# Editing a minibinder against a 2Fe-2S protein

The target is a 2Fe-2S iron-sulfur cluster-binding protein from Actinomycetes.

Target sequence: MTDHRVRVSMDGEETEHDWPPDTTLLELLRLRGLDAPSSCEEGRCGACVCQVTEGEVKMRRNEVLDATDLADGYILACQSLPVTPNLSVTYD

Starting binder sequence: PKEEKKRRLERIVESEDFKNFVIKAAEKAGGKDTEEFKNMILEFFAKRGIFKEDFDEDMINFLKELEEKMKSHPSRKVLLRKVIKLLQ

This is the structural model for those sequences.
Amino acid sequence: MTDHRVRVSMDGEETEHDWPPDTTLLELLRLRGLDAPSSCEEGRCGACVCQVTEGEVKMRRNEVLDATDLADGYILACQSLPVTPNLSVTYD
Amino acid sequence: PKEEKKRRLERIVESEDFKNFVIKAAEKAGGKDTEEFKNMILEFFAKRGIFKEDFDEDMINFLKELEEKMKSHPSRKVLLRKVIKLLQ
């Protein structure tokens, strides 16, 4: 029983996971054996960008996404923590 | 010559080399839109036959159209947006 669930679309496949509140999206996907893109993992590069299509996250650090990017739902997976009970994100 | 430059530019920005280069350049710049970051991008393009003078208003608008049509990875769209911003 967790407070958050995330549906992740990657490479045309959809998986669903319990998302612990202090685990970043990147950490979660790695724990589940998914090969999520990354590089700096410090919020500075953009390699880990994905798009939230349902729900809301908060980001620890963000040096790369501007206001337009955020309005379009782009997030840094390496810095994102869940806010809402249900979330959907896509790398596609 | 302008249409040929546009076709070449499209192939460059869709390439894996472009994506990987912009990621590394962004890391070096700390995510900030610095003059060093812009110069790295200009140098990358110059090595591939697209020079600073080629990035006029028409070419910038072409890049914006490419970004709007891009259906691939969110990372590619965000990185191209950042490059367009640096070139303006």

Every structure and every effect on binding here is a computational prediction, not a measurement.

1. Carrying P74K, the modelled complex appears less stable than the starting design, which remains the incumbent. Binder P74, in helix 5, nestles against target V49, C50, Y74 and Y91. Lysine keeps the tyrosine contacts and hydrogen-bonds to target Q51 and the D92 backbone, but leaves V49 and C50. The polar bonds apparently cannot repay the lost nonpolar packing.

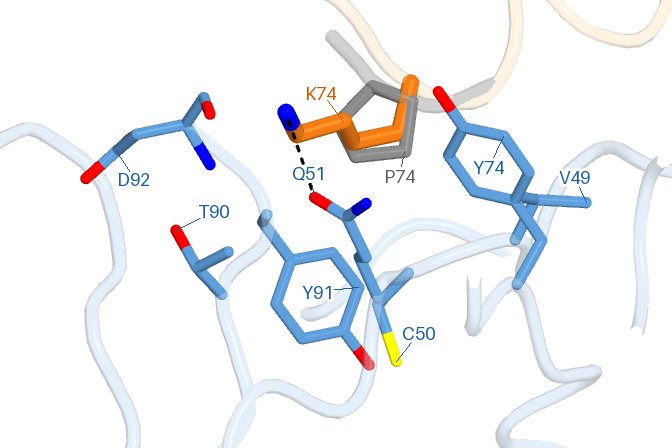
P74K, with the old side chain in gray, the new one in orange, and target residues including V49, C50, Q51 and Y91 in blue. Here and below, any dashes link polar atoms that lie close in one sampled model; the text counts only contacts that most of the models share.

2. With K24T+V78W+R81K, predicted affinity falls far below the incumbent's. In helix 5, binder V78 fits against target V49, L65 and Y74, and binder R81 pairs with target D69 and D72. Binder K24, in helix 2, only grazes target S39. The variant cannot be placed reliably, so its contacts are unknown. I suspect tryptophan is too bulky for the valine's site, but no edit is isolated.

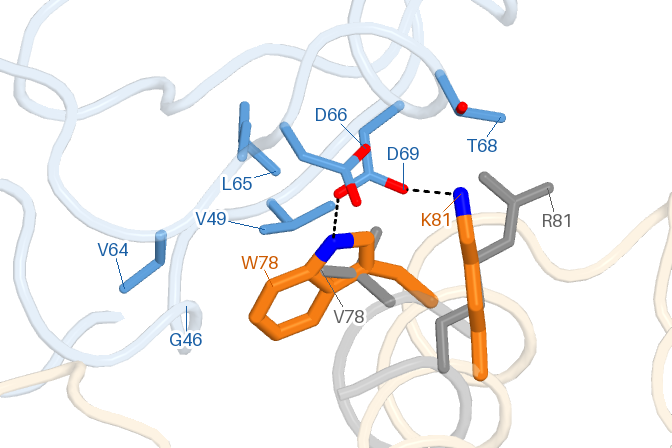
V78W and R81K beside target V49, L65, D66 and D69.

3. I'd call D17E+K71F+K77R a winner for predicted binding, and it becomes the incumbent. In helix 5, binder K77 hardly reaches target Y74, whereas the longer arginine lies against it and makes a hydrogen bond. That is the likeliest source of the gain, though the edits arrive together. Binder loop residue F71 only brushes target Y74 and D92, and position 17, in helix 2, stays off the interface.

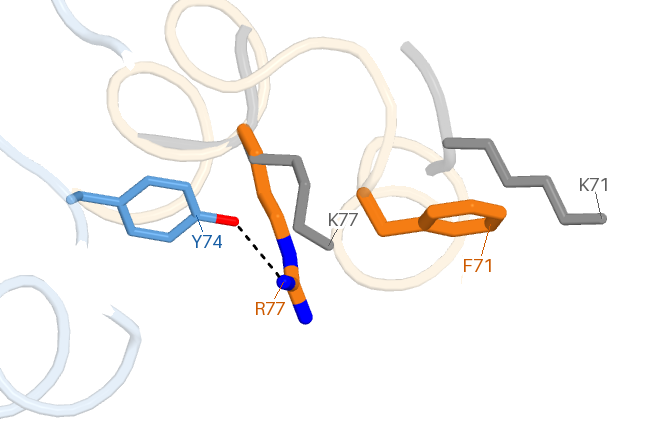
K77R and K71F beside target Y74.

4. Carrying G31P+P74H+K82E, the complex is predicted to be far less stable than the incumbent, and it has no trustworthy binding geometry. Each edit could hurt. Proline may distort the loop where binder G31 bonds backbone to backbone with target R44. Histidine may not fit the nonpolar site around target V49. Glutamate at helix 5 position 82, where lysine skims target V64, brings negative charge toward an acidic surface.

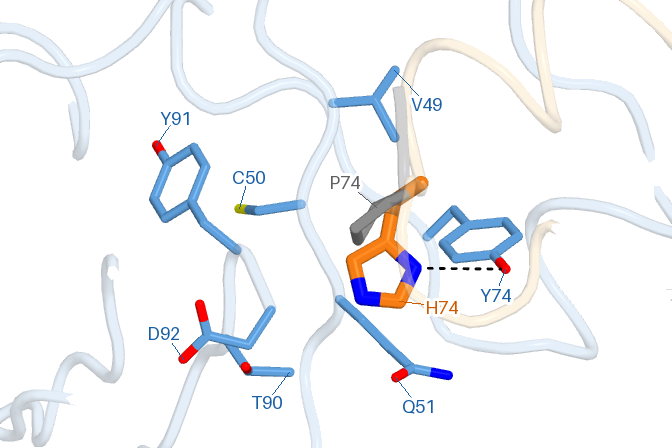
P74H among target V49, C50, Y74 and Y91.

5. With K32V+F71M+P74V, computed affinity falls below the incumbent's. Binder V74 keeps proline's partners, adding contact with target Q51 and a backbone hydrogen bond to target Y91. In the binder's loops, V32 trades a salt bridge to target E63 for contact with V64, and M71 makes no lasting contact. Binder K82 gains salt bridges to target D66 and D69, but binder G31, S75 and V78 let go of target R44, G46 and L65, respectively. Helix 5 may be seated less well.

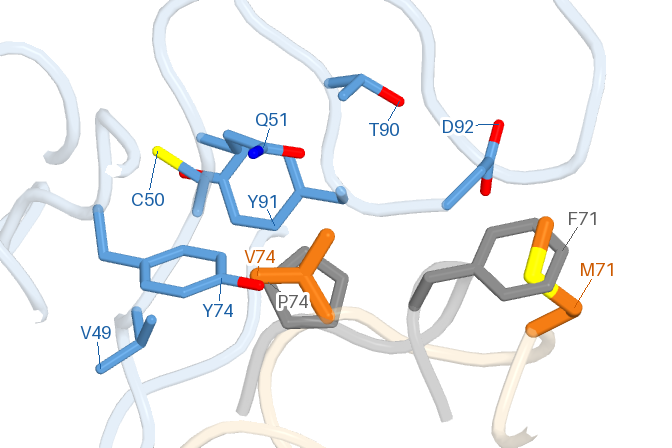
P74V and F71M near target V49, Q51, Y74 and Y91.

6. I'd call E17D+H73T+L79H neutral for predicted binding, so the incumbent stays. In helix 5, binder L79 skims target C45 and G46, while histidine hydrogen-bonds to the C45 backbone and rests on G46. That gain may be offset, since binder G31 loses its bond to target R44 and binder V78 leaves target D69. Binder loop residue T73 only grazes the target, and D17 stays clear.

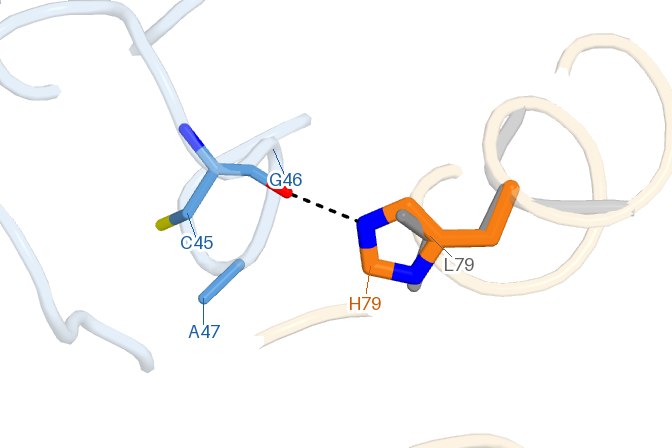
L79H next to target C45, G46 and A47.

7. Carrying K32V alone, the modelled complex appears about as stable as the incumbent, and the edit is not kept. The binder loop gives up its salt bridge to target E63 and its backbone bond to R44, while binder K82 picks up target D66 and D69. This looks like an even trade, and it points to F71M or P74V as the trouble in variant 5.

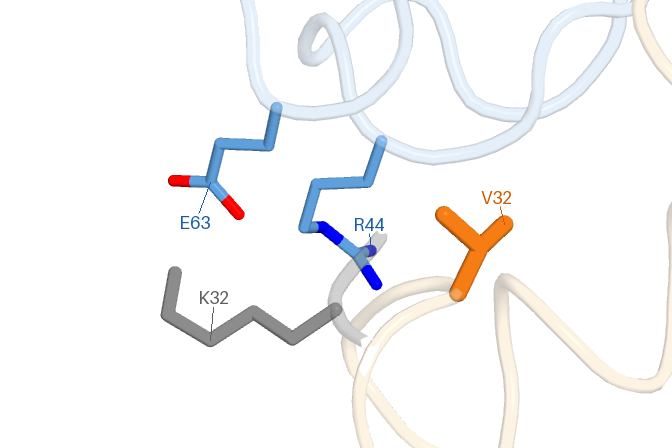
K32V near target R44 and E63.

8. With R81P, predicted affinity drops far below the incumbent's. Binder R81's salt bridges to target D69 and D72 vanish, and proline, lacking a backbone NH, probably disturbs helix 5 too. Farther away, binder A26, G31 and K32 lose their holds on target C45, R44 and E63. New polar contacts from binder R77 and K82 evidently cannot compensate.

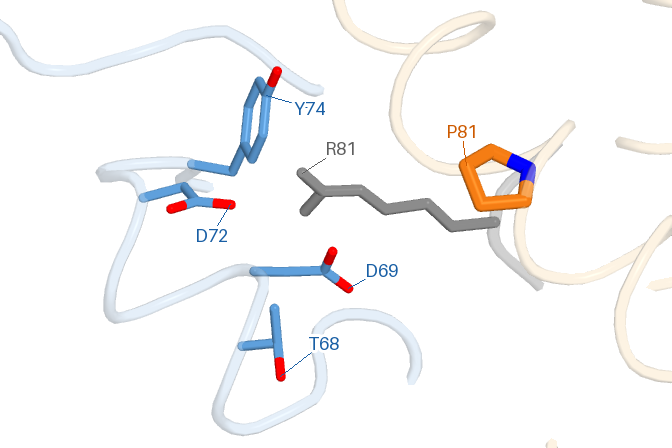
R81P opposite target T68, D69, D72 and Y74.

9. I'd call F71K+R76G+R77L a heavy loser against the incumbent for predicted binding. Leucine at binder position 77 cannot make arginine's hydrogen bond to target Y74 and scarcely meets the ring. Binder K71 loses phenylalanine's light contacts. Binder position 76 holds no target residue before or after, but glycine there could loosen helix 5, which may help explain so large a drop.

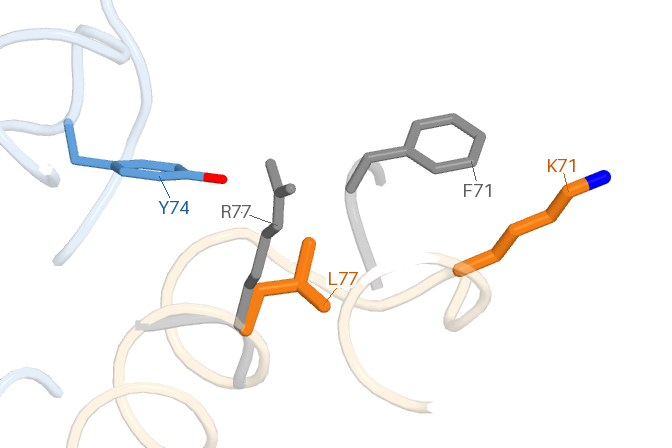
R77L and F71K beside target Y74.

10. Carrying K32V+D33N+F44Y, the modelled complex appears more stable, and this variant becomes the incumbent. As in variant 7, binder position 32 loses its salt bridge to target E63 while binder K82 gains target D66 and D69. Binder G31 and E27 release target R44, and E27 also leaves target C45. Since K32V alone is neutral, the other edits probably matter, but the contacts don't show how. Binder loop residue N33 only brushes target E63, and binder Y44, in helix 3, has no steady partner on the target.

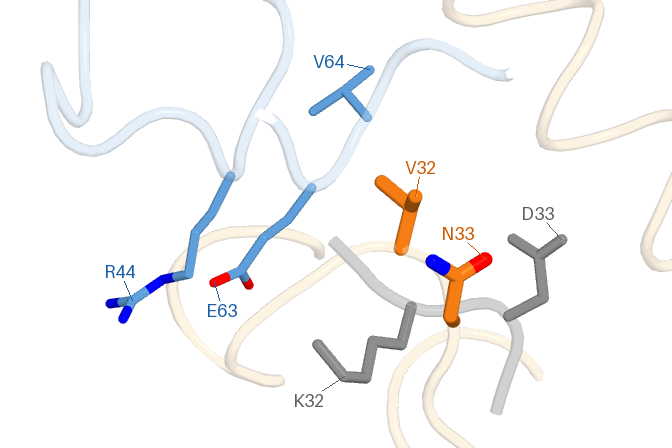
K32V and D33N near target R44, E63 and V64.

11. With V32K+F71K+K82R, expected affinity falls, and the incumbent stands. Binder K82 bridges to target D66 and D69 and bonds to the V64 backbone, whereas arginine turns to the backbone of target R44. Binder K32 fails to recover target E63, and binder position 71 remains marginal. Losing the acidic partners at position 82 plausibly outweighs a new bridge from binder R77 to target D72 and the restored contacts of binder E27.

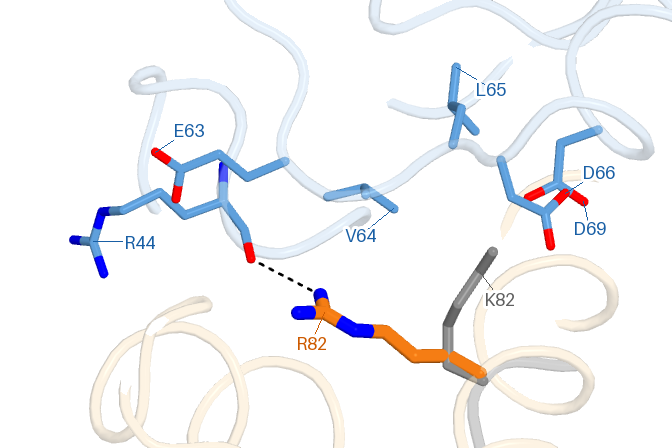
K82R among target R44, V64, D66 and D69.

12. I'd call S72K+S75W+R81H a loser for predicted binding, far behind the incumbent. Binder H81 offers a hydrogen bond to target D66 in place of salt bridges to D69 and D72. Binder W75 covers target G46 and V49 but forfeits serine's bond to the G46 backbone, and its bulk may be what lifts binder P74 off target V49. Binder K82 also loses target D66. The loop edit at 72 changes little, so I suspect the helix 5 edits.

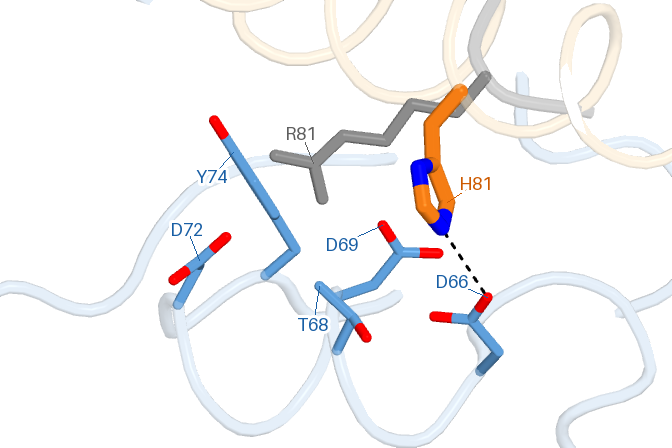
R81H opposite target D66, D69 and D72.

13. Carrying I23P+E27K+S75D, the computed complex looks less stable than the incumbent. In helix 2, binder P23 still meets target C45 and A47, though proline may strain the helix. Binder K27 touches target C40 but loses glutamate's hydrogen bonds to S39 and the C40 backbone. Binder D75 drops the bond to target G46, and binder P74 slips off target V49. The lost hydrogen bonds are a reasonable explanation, though I can't divide the blame.

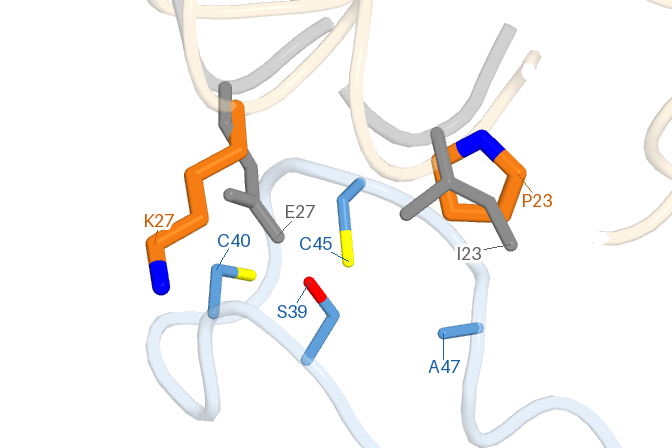
E27K and I23P beside target S39, C40, C45 and A47.

14. With L42K, predicted affinity stays about where it is, and the incumbent is retained. Neither leucine nor lysine at this helix 3 position keeps contact with the target, which is presumably why the added charge matters so little.

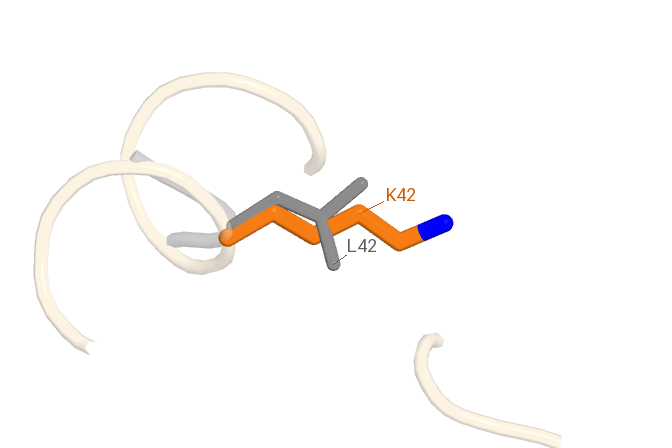
L42K, with no target residue close enough to draw.

15. I'd call M40R neutral for predicted binding, and it is not carried forward. This is another nonpolar-to-charged swap in helix 3. Neither side chain engages the target, so the arginine apparently has no acidic partner within reach.

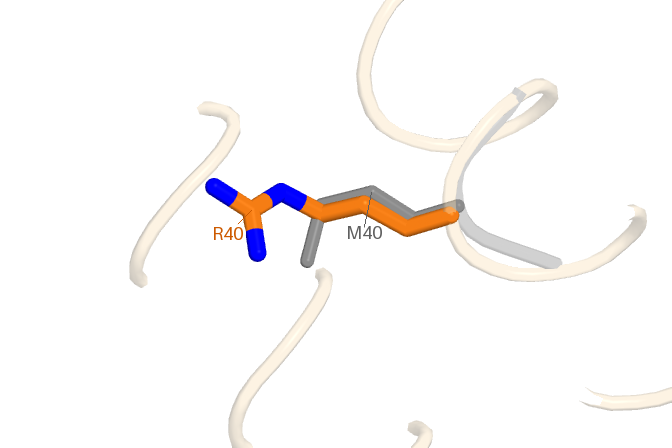
M40R, with no target residue near enough to show.

16. Carrying R81N, the modelled complex appears far less stable than the incumbent. Short, neutral asparagine only grazes target D66 and D69, where arginine forms salt bridges to D69 and D72. Binder V78 also leaves target D69, and binder E27's regained contacts with target R44 and C45 do not rescue it. With no proline to blame, this argues that arginine's charge and reach matter in themselves.

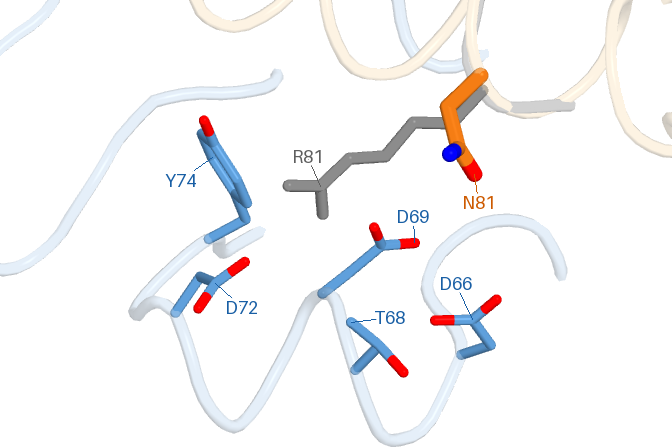
R81N opposite target D66, D69 and D72.

17. With K19H, predicted affinity rises, and the variant becomes the incumbent. Neither side chain at this helix 2 position holds on to the target. Elsewhere, binder N33 gains a hydrogen bond to the backbone of target E63, and binder L79 settles on target G46. The effect seems indirect, and the contacts don't reveal how histidine produces it.

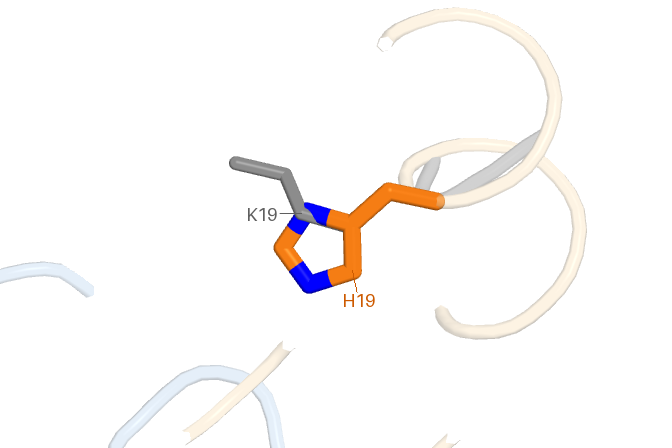
K19H, with no target residue close enough to draw.

The best design overall is variant 17, which carries D17E+K19H+K32V+D33N+F44Y+K71F+K77R and is predicted to bind far better than the start.

Final binder sequence: PKEEKKRRLERIVESEEFHNFVIKAAEKAGGVNTEEFKNMILEYFAKRGIFKEDFDEDMINFLKELEEKMFSHPSRRVLLRKVIKLLQ

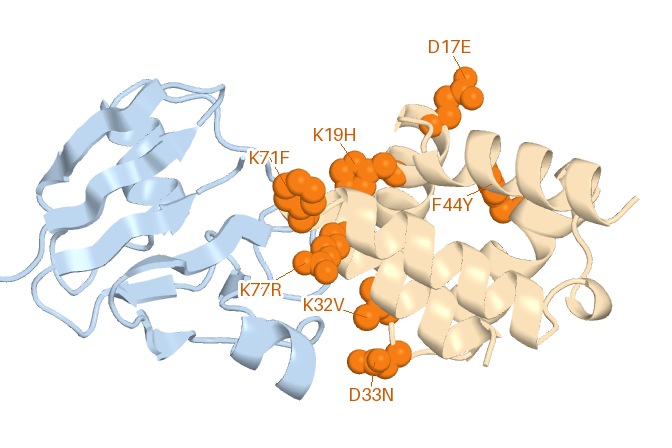
The whole final complex, with the target in pale blue, the binder in pale orange and the side chains that differ from the start as orange spheres.

The predictions favor a binder whose helix 5 presents positive charges to the target's acidic D66, D69 and D72. Arginine at binder position 81 has the strongest support, since replacing it alone with proline or asparagine is very costly. Binder K82 and K85 complete the salt bridges, and binder R77 hydrogen-bonds to target Y74. The evidence for K82 and R77 comes from combined edits, and K85 is untested.

Beside those charges, the predictions favor compact side chains: binder P74 and V78 on the nonpolar patch around target V49 and Y74, and binder S75 bonded to the backbone of target G46. On helix 2, nonpolar I23 and A26 cover target C45, while binder E27 hydrogen-bonds to target S39 and C40. The salt bridge from binder position 32 appears dispensable. Binder H19, N33, Y44 and F71 are worth keeping despite modest or absent contacts, though only H19 is tested alone.

The clearest things to avoid are removing binder R81 and putting lysine at binder position 74. Combined edits also warn against tryptophan at 75 or 78, charge reversal at 27 or 82, and new prolines or glycines in the contacting helices.